# Reading a minibinder's interface with maleylacetoacetate isomerase

The starting design is a 64-residue minibinder that lays its second helix across maleylacetoacetate isomerase from Protostomia, with its third helix and C-terminus touching a neighbouring patch.

Target sequence: MSSSKPILYSYFRSSCTWRVRIVLAHKGIDYENNPVNLLKQEQVGDEFKKVNPMGQIPSLVIGNQTLSQSMSIMEYLEEVYPDKPMLPKDPLSRAKVREICEIIASGIQPLQNLSVLKKIGDEKKMEWAQFHINKGFIALEETLSKSAGKYCVGDEVSLADCCLVPQVYNANRFQVDLVPFPTIVRINESLSSLEAFKAAHPSNQPDCPEDLK

Starting binder: MDFSKFTQEEKVEMADEIERLYKEAKETGDSEVKLQALGYDMALFDHAHATGNKEILDKLRPLI

The predicted pose of the binder on its target:
């Protein structure tokens, strides 16, 4: 393995970047954090587009290569840093972890991307987000009722847990009623006490302002 | 920031300041002001959610 330190292009409020931060923290991987202010008029500068032509975060740079898409990045980290694995060895259990990841990463979270909410508009975006998170959480709760132990799949932390925590945060931000989803709530609470999940929280990132001045 | 040392009135004032920052960012197009507002919004919301502070949650809800 090259000795070069991975570089994460990040934004503290990004759900997808949060997933990657959890994996990095869980595995104890030393990395350089390069925050990107996505809110500037030129959301992506010329220098960042050389790194990722799509101008998206998270982006993980290893040497002279760049990976994008949080699921792809997390799978790469799992392969290259096999200690403290976040995928089980059993193929069916591995598929179940990935199924849960896809429910969230493909089926729920993209509908809360800023570009989507901007098109929906300020008047309707709360209802839009609430509807789609609730619909997805109905399916997710049913799936977890069959797979969960201490965490999303059995008793070991997995990539599914890395996707769950940021999605529950979004659910709370959009004021989704979580009473119907006790398995989701229980797992999220168990994960929030773990050091890797605390370290990855947006409030602990260098680009988060901490107080009003 | 440790919001536990703030009075309820001070938290209300902070929510009002967050709203002002959002309005300023919209009027000026200043993305740095909006980033400040988003960060402060997150910090106050997380505290209010953790402590069940419905008044603050209700004030922040329309700012999303």
């Amino acid at each position: 393995m090259s000795s070069s330190k991975p570089i994460l292009y990040s934004y503290f409020r990004s759900s997808c970047t949060w997933r990657v931060r959890i994996v990095l923290a869980h595995k104890g991987i030393d990395y350089e954090n390069n925050p990107v202010n996505l809110l500037k008029q030129e959301q992506v500068g010329d220098e960042f587009k050389k790194v990722n032509p799509m101008g998206q975060i998270p982006s993980l740079v290893i040497g002279n290569q760049t990976l994008s898409q949080s699921m792809s990045i997390m799978e790469y980290l799992e392969e290259v840093y096999p200690d403290k694995p976040m995928l089980p060895k059993d193929p069916l259990s591995r598929a179940k972890v990935r199924e849960i990841c896809e429910i969230i990463a493909s089926g729920i979270q993209p509908l809360q991307n800023l570009s989507v909410l901007k098109k929906i508009g300020d008047e309707k975006k709360m209802e839009w987000a609430q509807f789609h998170i609730n619909k997805g959480f109905i399916a997710l709760e049913e799936t977890l009722s069959k797979s969960a132990g201490k965490y999303c799949v059995g008793d070991e932390v997995s990539l599914a847990d890395c996707c769950l925590v940021p999605q529950v945060y979004n659910a709370n931000r959009f004021q989704v009623d979580l009473v119907p989803f006790p398995t989701i709530v229980r797992i999220n609470e168990s994960l929030s006490s773990l050091e890797a999940f605390k370290a990855a929280h947006p409030s602990n990132q260098p680009d988060c302002p901490e107080d009003l001045k | 920031m440790d919001f536990s040392k703030f009075t309820q009135e001070e938290k209300v004032e902070m929510a009002d300041e967050i709203e002002r920052l959002y309005k300023e960012a919209k009027e000026t197009g200043d993305s740095e002001v909006k980033l400040q507002a988003l960060g402060y919004d997150m910090a106050l919301f997380d505290h209010a959610h953790a402590t069940g502070n419905k008044e603050i949650l209700d004030k922040l809800r329309p700012l999303i």

All structures and binding effects here are computed predictions, with no laboratory measurement behind them. Each round tests a mutation on the running best, initially the starting design.

## Along the binding face

Round 1: the L57F variant is predicted to bind worse. The binder's Leu57, on helix 3, only grazes target Gln175, and with Phe there the binder cannot be placed reliably. The ring may be too bulky for this spot.

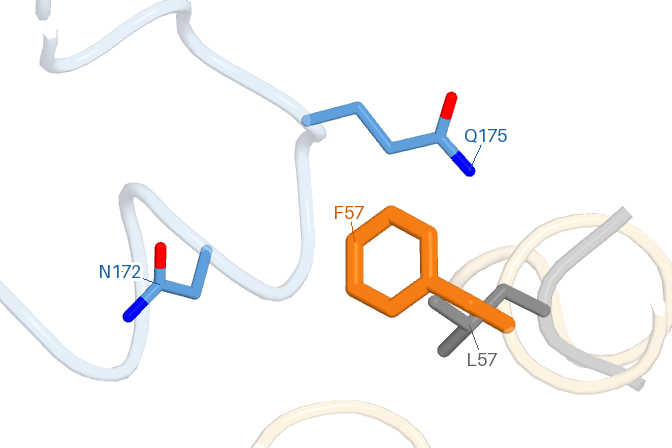
L57F beside target Asn172 and Gln175, with the old side chain gray, the new one orange and target residues blue. Each close-up shows one of several predicted models, with close polar atoms joined by dashes; the discussion ignores those that don't recur across predictions.

Round 2 sets L35P against the running best, and modelled binding is far weaker. The binder's Leu35, on helix 2, rests against target Tyr11, Phe12 and Leu39, while the variant has no dependable docking. Proline lacks a backbone NH, so it probably disturbs the helix as well as removing hydrophobic contact.

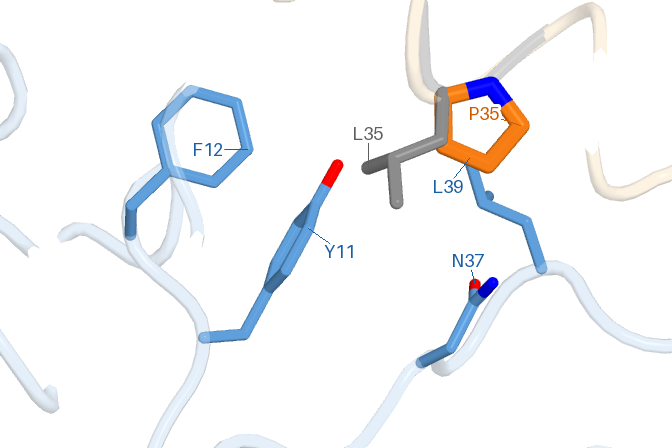
L35P overlaid on the earlier pose, near target Tyr11, Phe12 and Leu39.

In round 3, F45S sharply lowers predicted affinity. The binder's Phe45, on helix 2, lies against target Asn172 and Arg173. Serine yields no trustworthy complex and is presumably too small to cover that surface.

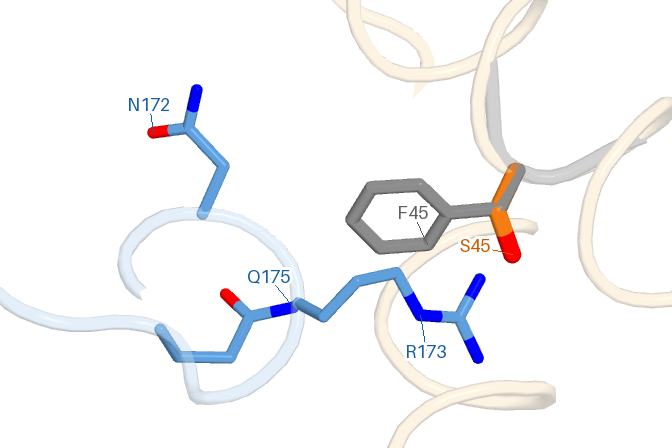
F45S overlaid on the earlier pose, near target Asn172, Arg173 and Gln175.

Carrying D46I in round 4, the binder is expected to bind far worse. Its Asp46, on helix 2, hydrogen-bonds to target Tyr169. An isoleucine side chain cannot do that, a plausible cause, though the variant's placement is uncertain.

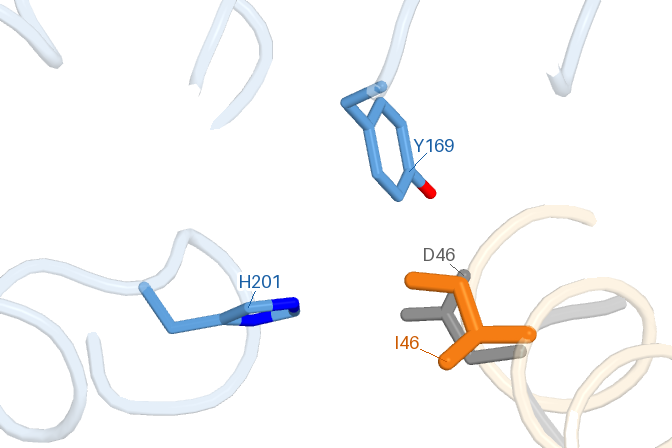
D46I overlaid on the earlier pose, near target Tyr169 and His201.

Round 5's L35I variant is modelled as about as good a binder as the running best, and is not kept. Ile35 touches target Asn37 instead of Tyr11, Phe12 and Leu39. Elsewhere, binder Leu38 leaves target Leu39, and binder Arg61 loses its hydrogen bond to target Gln175. Position 35 apparently tolerates another aliphatic side chain even when contacts shift.

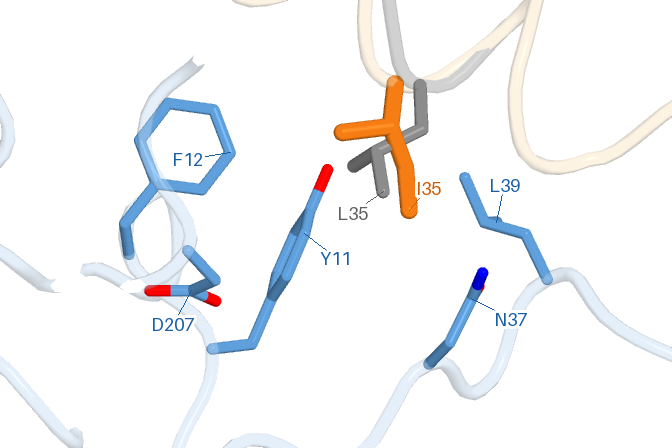
L35I among target Tyr11, Phe12, Asn37 and Leu39.

Round 6 tries E32L, and predicted binding moves downward. The binder's Glu32, early in helix 2, forms a salt bridge with target Lys40. Leucine gives no clear binding mode, perhaps because that charge pairing is gone.

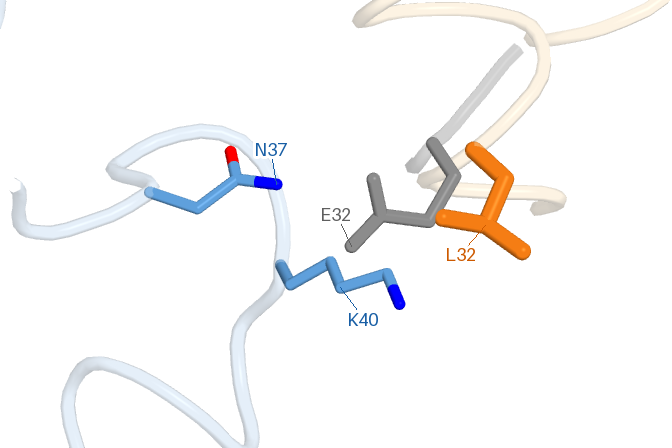
E32L beside target Asn37 and Lys40.

## Helix 3 and the C-terminus

Round 7: the R61L variant is predicted to bind far better, and becomes the running best. The binder's Arg61 touches and hydrogen-bonds to target Gln175, whereas Leu61 nestles against Met126, Phe174 and Gln175. Methionine and phenylalanine offer a greasy surface, which likely suits leucine better than a charged group.

Target Gln175 also finds new hydrogen-bond partners in binder Asp58 and the backbone of binder Leu57, so giving up the arginine's bond may cost little. On helix 2, Phe45 gains target Tyr169, while Met42 loses target Arg13.

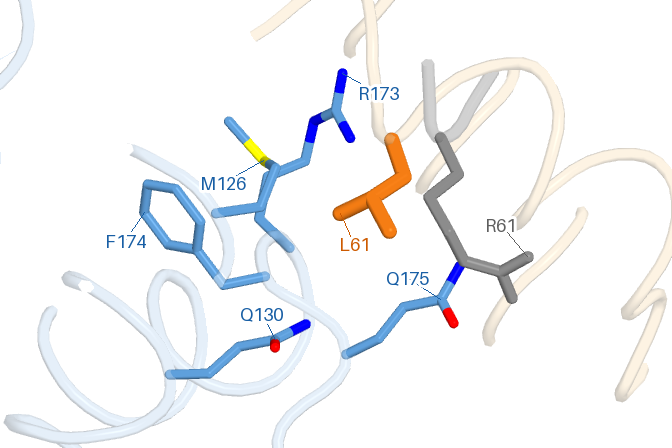
R61L with target Met126, Phe174 and Gln175.

Round 8 compares I64A with this new running best, and predicted binding is about the same, so Ile64 stays. At the binder's C-terminus, alanine loses target Met126 but keeps Arg173, Phe174 and the backbone hydrogen bond to Lys125. Binder Met42 also regains target Arg13. The larger side chain seems dispensable, perhaps because a backbone bond does not require it.

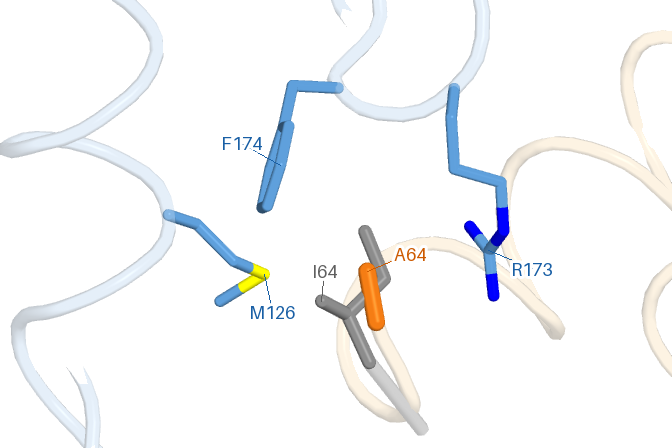
I64A with target Met126, Arg173 and Phe174.

In round 9, L57Q greatly lowers computed affinity. Binder Leu57 bonds to target Gln175 through its backbone, which glutamine could also do, yet no convincing complex emerges. The contacts don't explain this; leucine may help hold helix 3 in place.

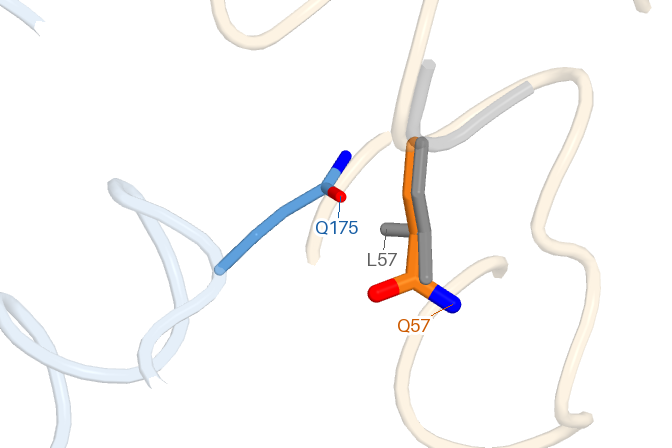
L57Q overlaid on the earlier pose, near target Gln175.

Carrying K54L in round 10, the binder is expected to bind far worse. Its Lys54, on helix 3, merely brushes target Gln175, and the variant's position on the target is unresolved. So faint a contact doesn't account for so large a loss.

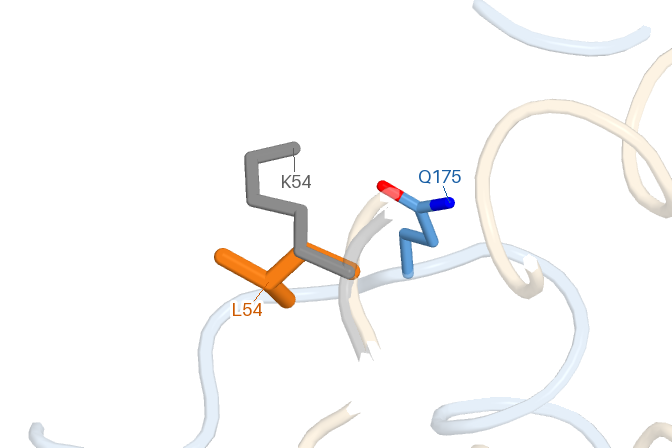
K54L overlaid on the earlier pose, near target Gln175.

## The edges near target Pro209 and Gln175

Round 11's Q36K variant is modelled as a better binder, and is carried forward with R61L. On binder helix 2, Gln36 skims target Pro209 and Asp211, while Lys36 skims only Pro209. Elsewhere, binder Leu38 gains target Tyr11 and binder Met42 regains target Arg13, while binder Ser31 leaves target Lys40. Longer-range attraction to the target's acidic Asp207 and Asp211 could contribute, but no salt bridge appears.

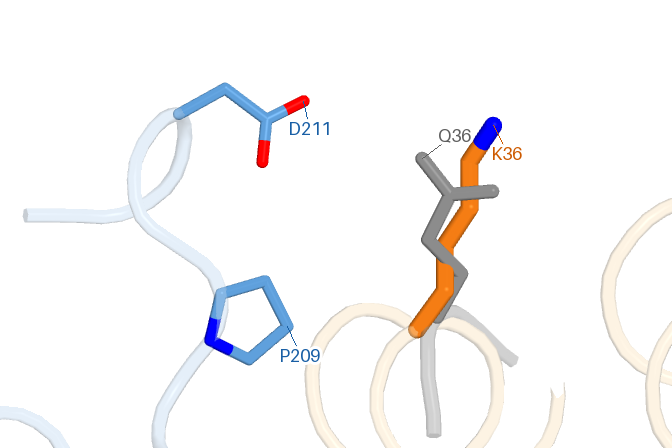
Q36K near target Pro209 and Asp211.

Round 12 tries L57F on this updated background, and predicted binding moves steeply downward. Binder Phe57 leans on target Gln175 without the backbone hydrogen bond that Leu57 makes, and binder Leu38 loses target Tyr11. A ring that nudges helix 3 out of position would fit both Phe results.

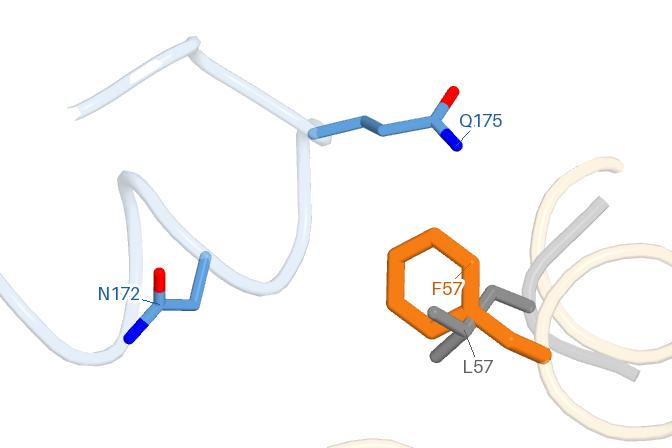
L57F beside target Asn172 and Gln175.

Round 13: the K36H variant is predicted to bind worse. Either side chain hardly reaches target Pro209. Binder Leu35 and Leu38 gain target Leu39, but the binder's Leu38 loses target Tyr11, its Met42 loses target Arg13, and its Tyr40 loses a hydrogen bond to target Asp211. Histidine is mostly uncharged, so its result and glutamine's both suggest that positive charge helps here.

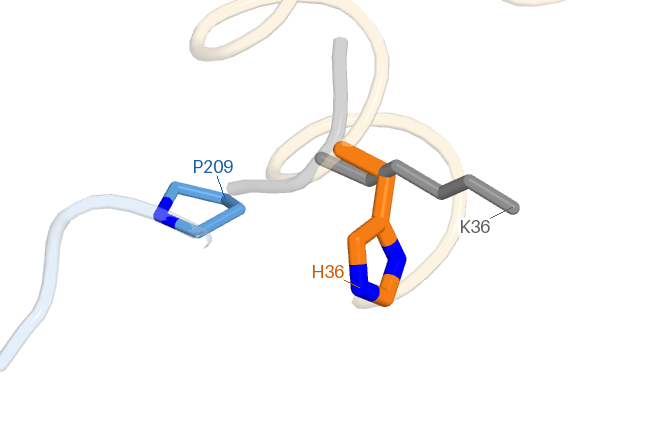
K36H near target Pro209.

## Helix 2 across target Arg13 and Arg173

Round 14 sets M42D against the running best, and modelled binding is far weaker. Binder Met42 fits among target Phe12, Arg13, Pro202 and Ser203. Asp42 trades that for salt bridges with target Arg13 and Arg173. Meanwhile, binder Glu32 pairs with target Lys40 again, and binder Leu38 shifts its packing from target Tyr11 to Arg13. The new bridges probably cannot repay the lost packing and the cost of stripping water from a carboxylate.

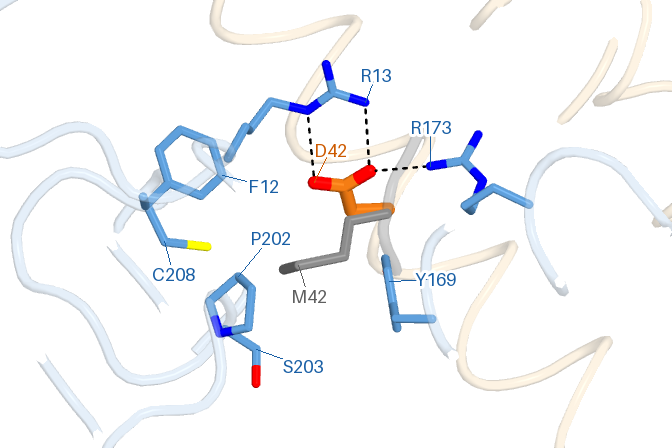
M42D among target Phe12, Arg13, Arg173, Pro202 and Ser203.

In round 15, F45N lowers predicted affinity. Binder Phe45 spans target Tyr169, Asn172 and Arg173, but Asn45 reaches only Arg173. As with serine, a smaller polar group seems a poor substitute for the ring's broad face.

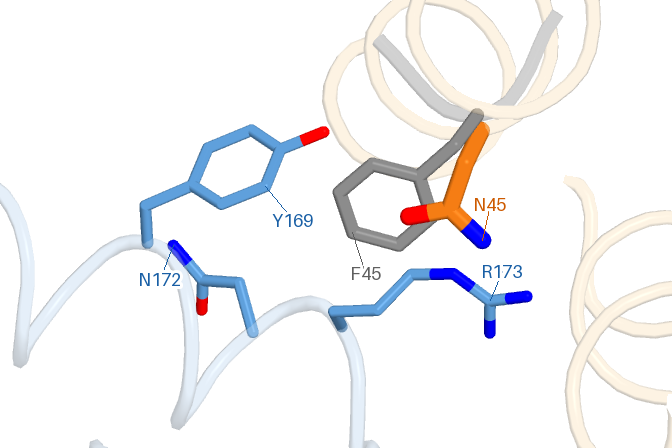
F45N with target Tyr169, Asn172 and Arg173.

Carrying K34Y in round 16, the binder is expected to bind much like the running best, which stays unchanged. Its Lys34 touches target Leu38, while Tyr34 touches target Leu39. Binder Ser31 gains target Asn37 and binder Leu38 gains packing against target Arg13, a reminder that added contacts need not improve a prediction.

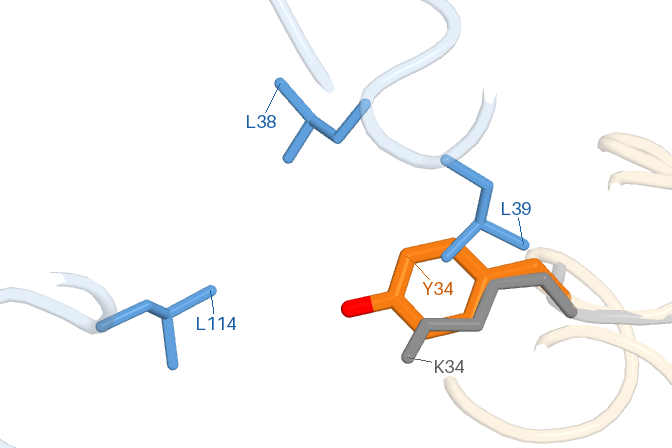
K34Y near target Leu38, Leu39 and Leu114.

Round 17's L38D variant is modelled as a better binder, and is kept. Binder Leu38 sits against target Tyr11 and Phe12, with a backbone hydrogen bond to Arg13. Asp38 retains that bond, lies against target Phe12 and Arg13, and hydrogen-bonds to Tyr11. Binder Asp41 adds a salt bridge to target Arg13, and binder Leu35 swaps target Phe12 for Pro209.

A tyrosine hydroxyl and a nearby arginine plausibly make a good home for a carboxylate. Unlike at position 42, aspartate here adds polar bonding while preserving much of the packing.

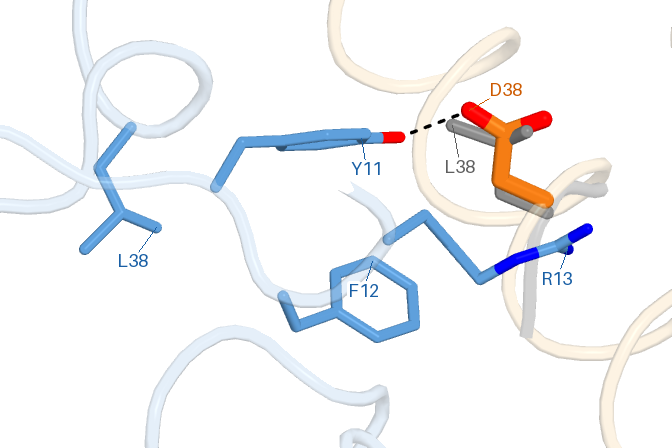
L38D with target Tyr11, Phe12 and Arg13.

## The whole interface

The best design overall combines Q36K, L38D and R61L. It is predicted to bind far better than the start, with a confidently modelled interface.

Final binder: MDFSKFTQEEKVEMADEIERLYKEAKETGDSEVKLKADGYDMALFDHAHATGNKEILDKLLPLI

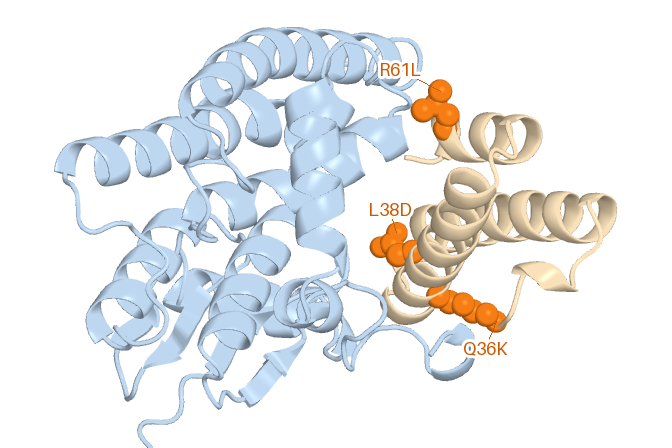
The final complex, with the target pale blue, the binder pale orange and side chains that differ from the start as orange spheres.

On binder helix 2, the predictions favor Met42 against target Phe12 and Pro202, a broad ring at 45 over target Asn172 and Arg173, and Asp46 bonded to target Tyr169. They also favor acidic side chains at 38, by target Tyr11 and Arg13, and at 32, near target Lys40, along with lysine at 36 and leucine or isoleucine at 35. On helix 3, they favor leucine at 61 against target Met126 and Phe174, with binder Leu57 and Lys54 retained despite their modest contacts. Binder positions 34 and 64 tolerate the substitutions tried.

The changes they disfavor in the binder are proline at 35, small polar residues at 45, phenylalanine or glutamine at 57, aliphatic replacements for the charges at 32, 46 and 54, and aspartate at 42, even though it forms salt bridges.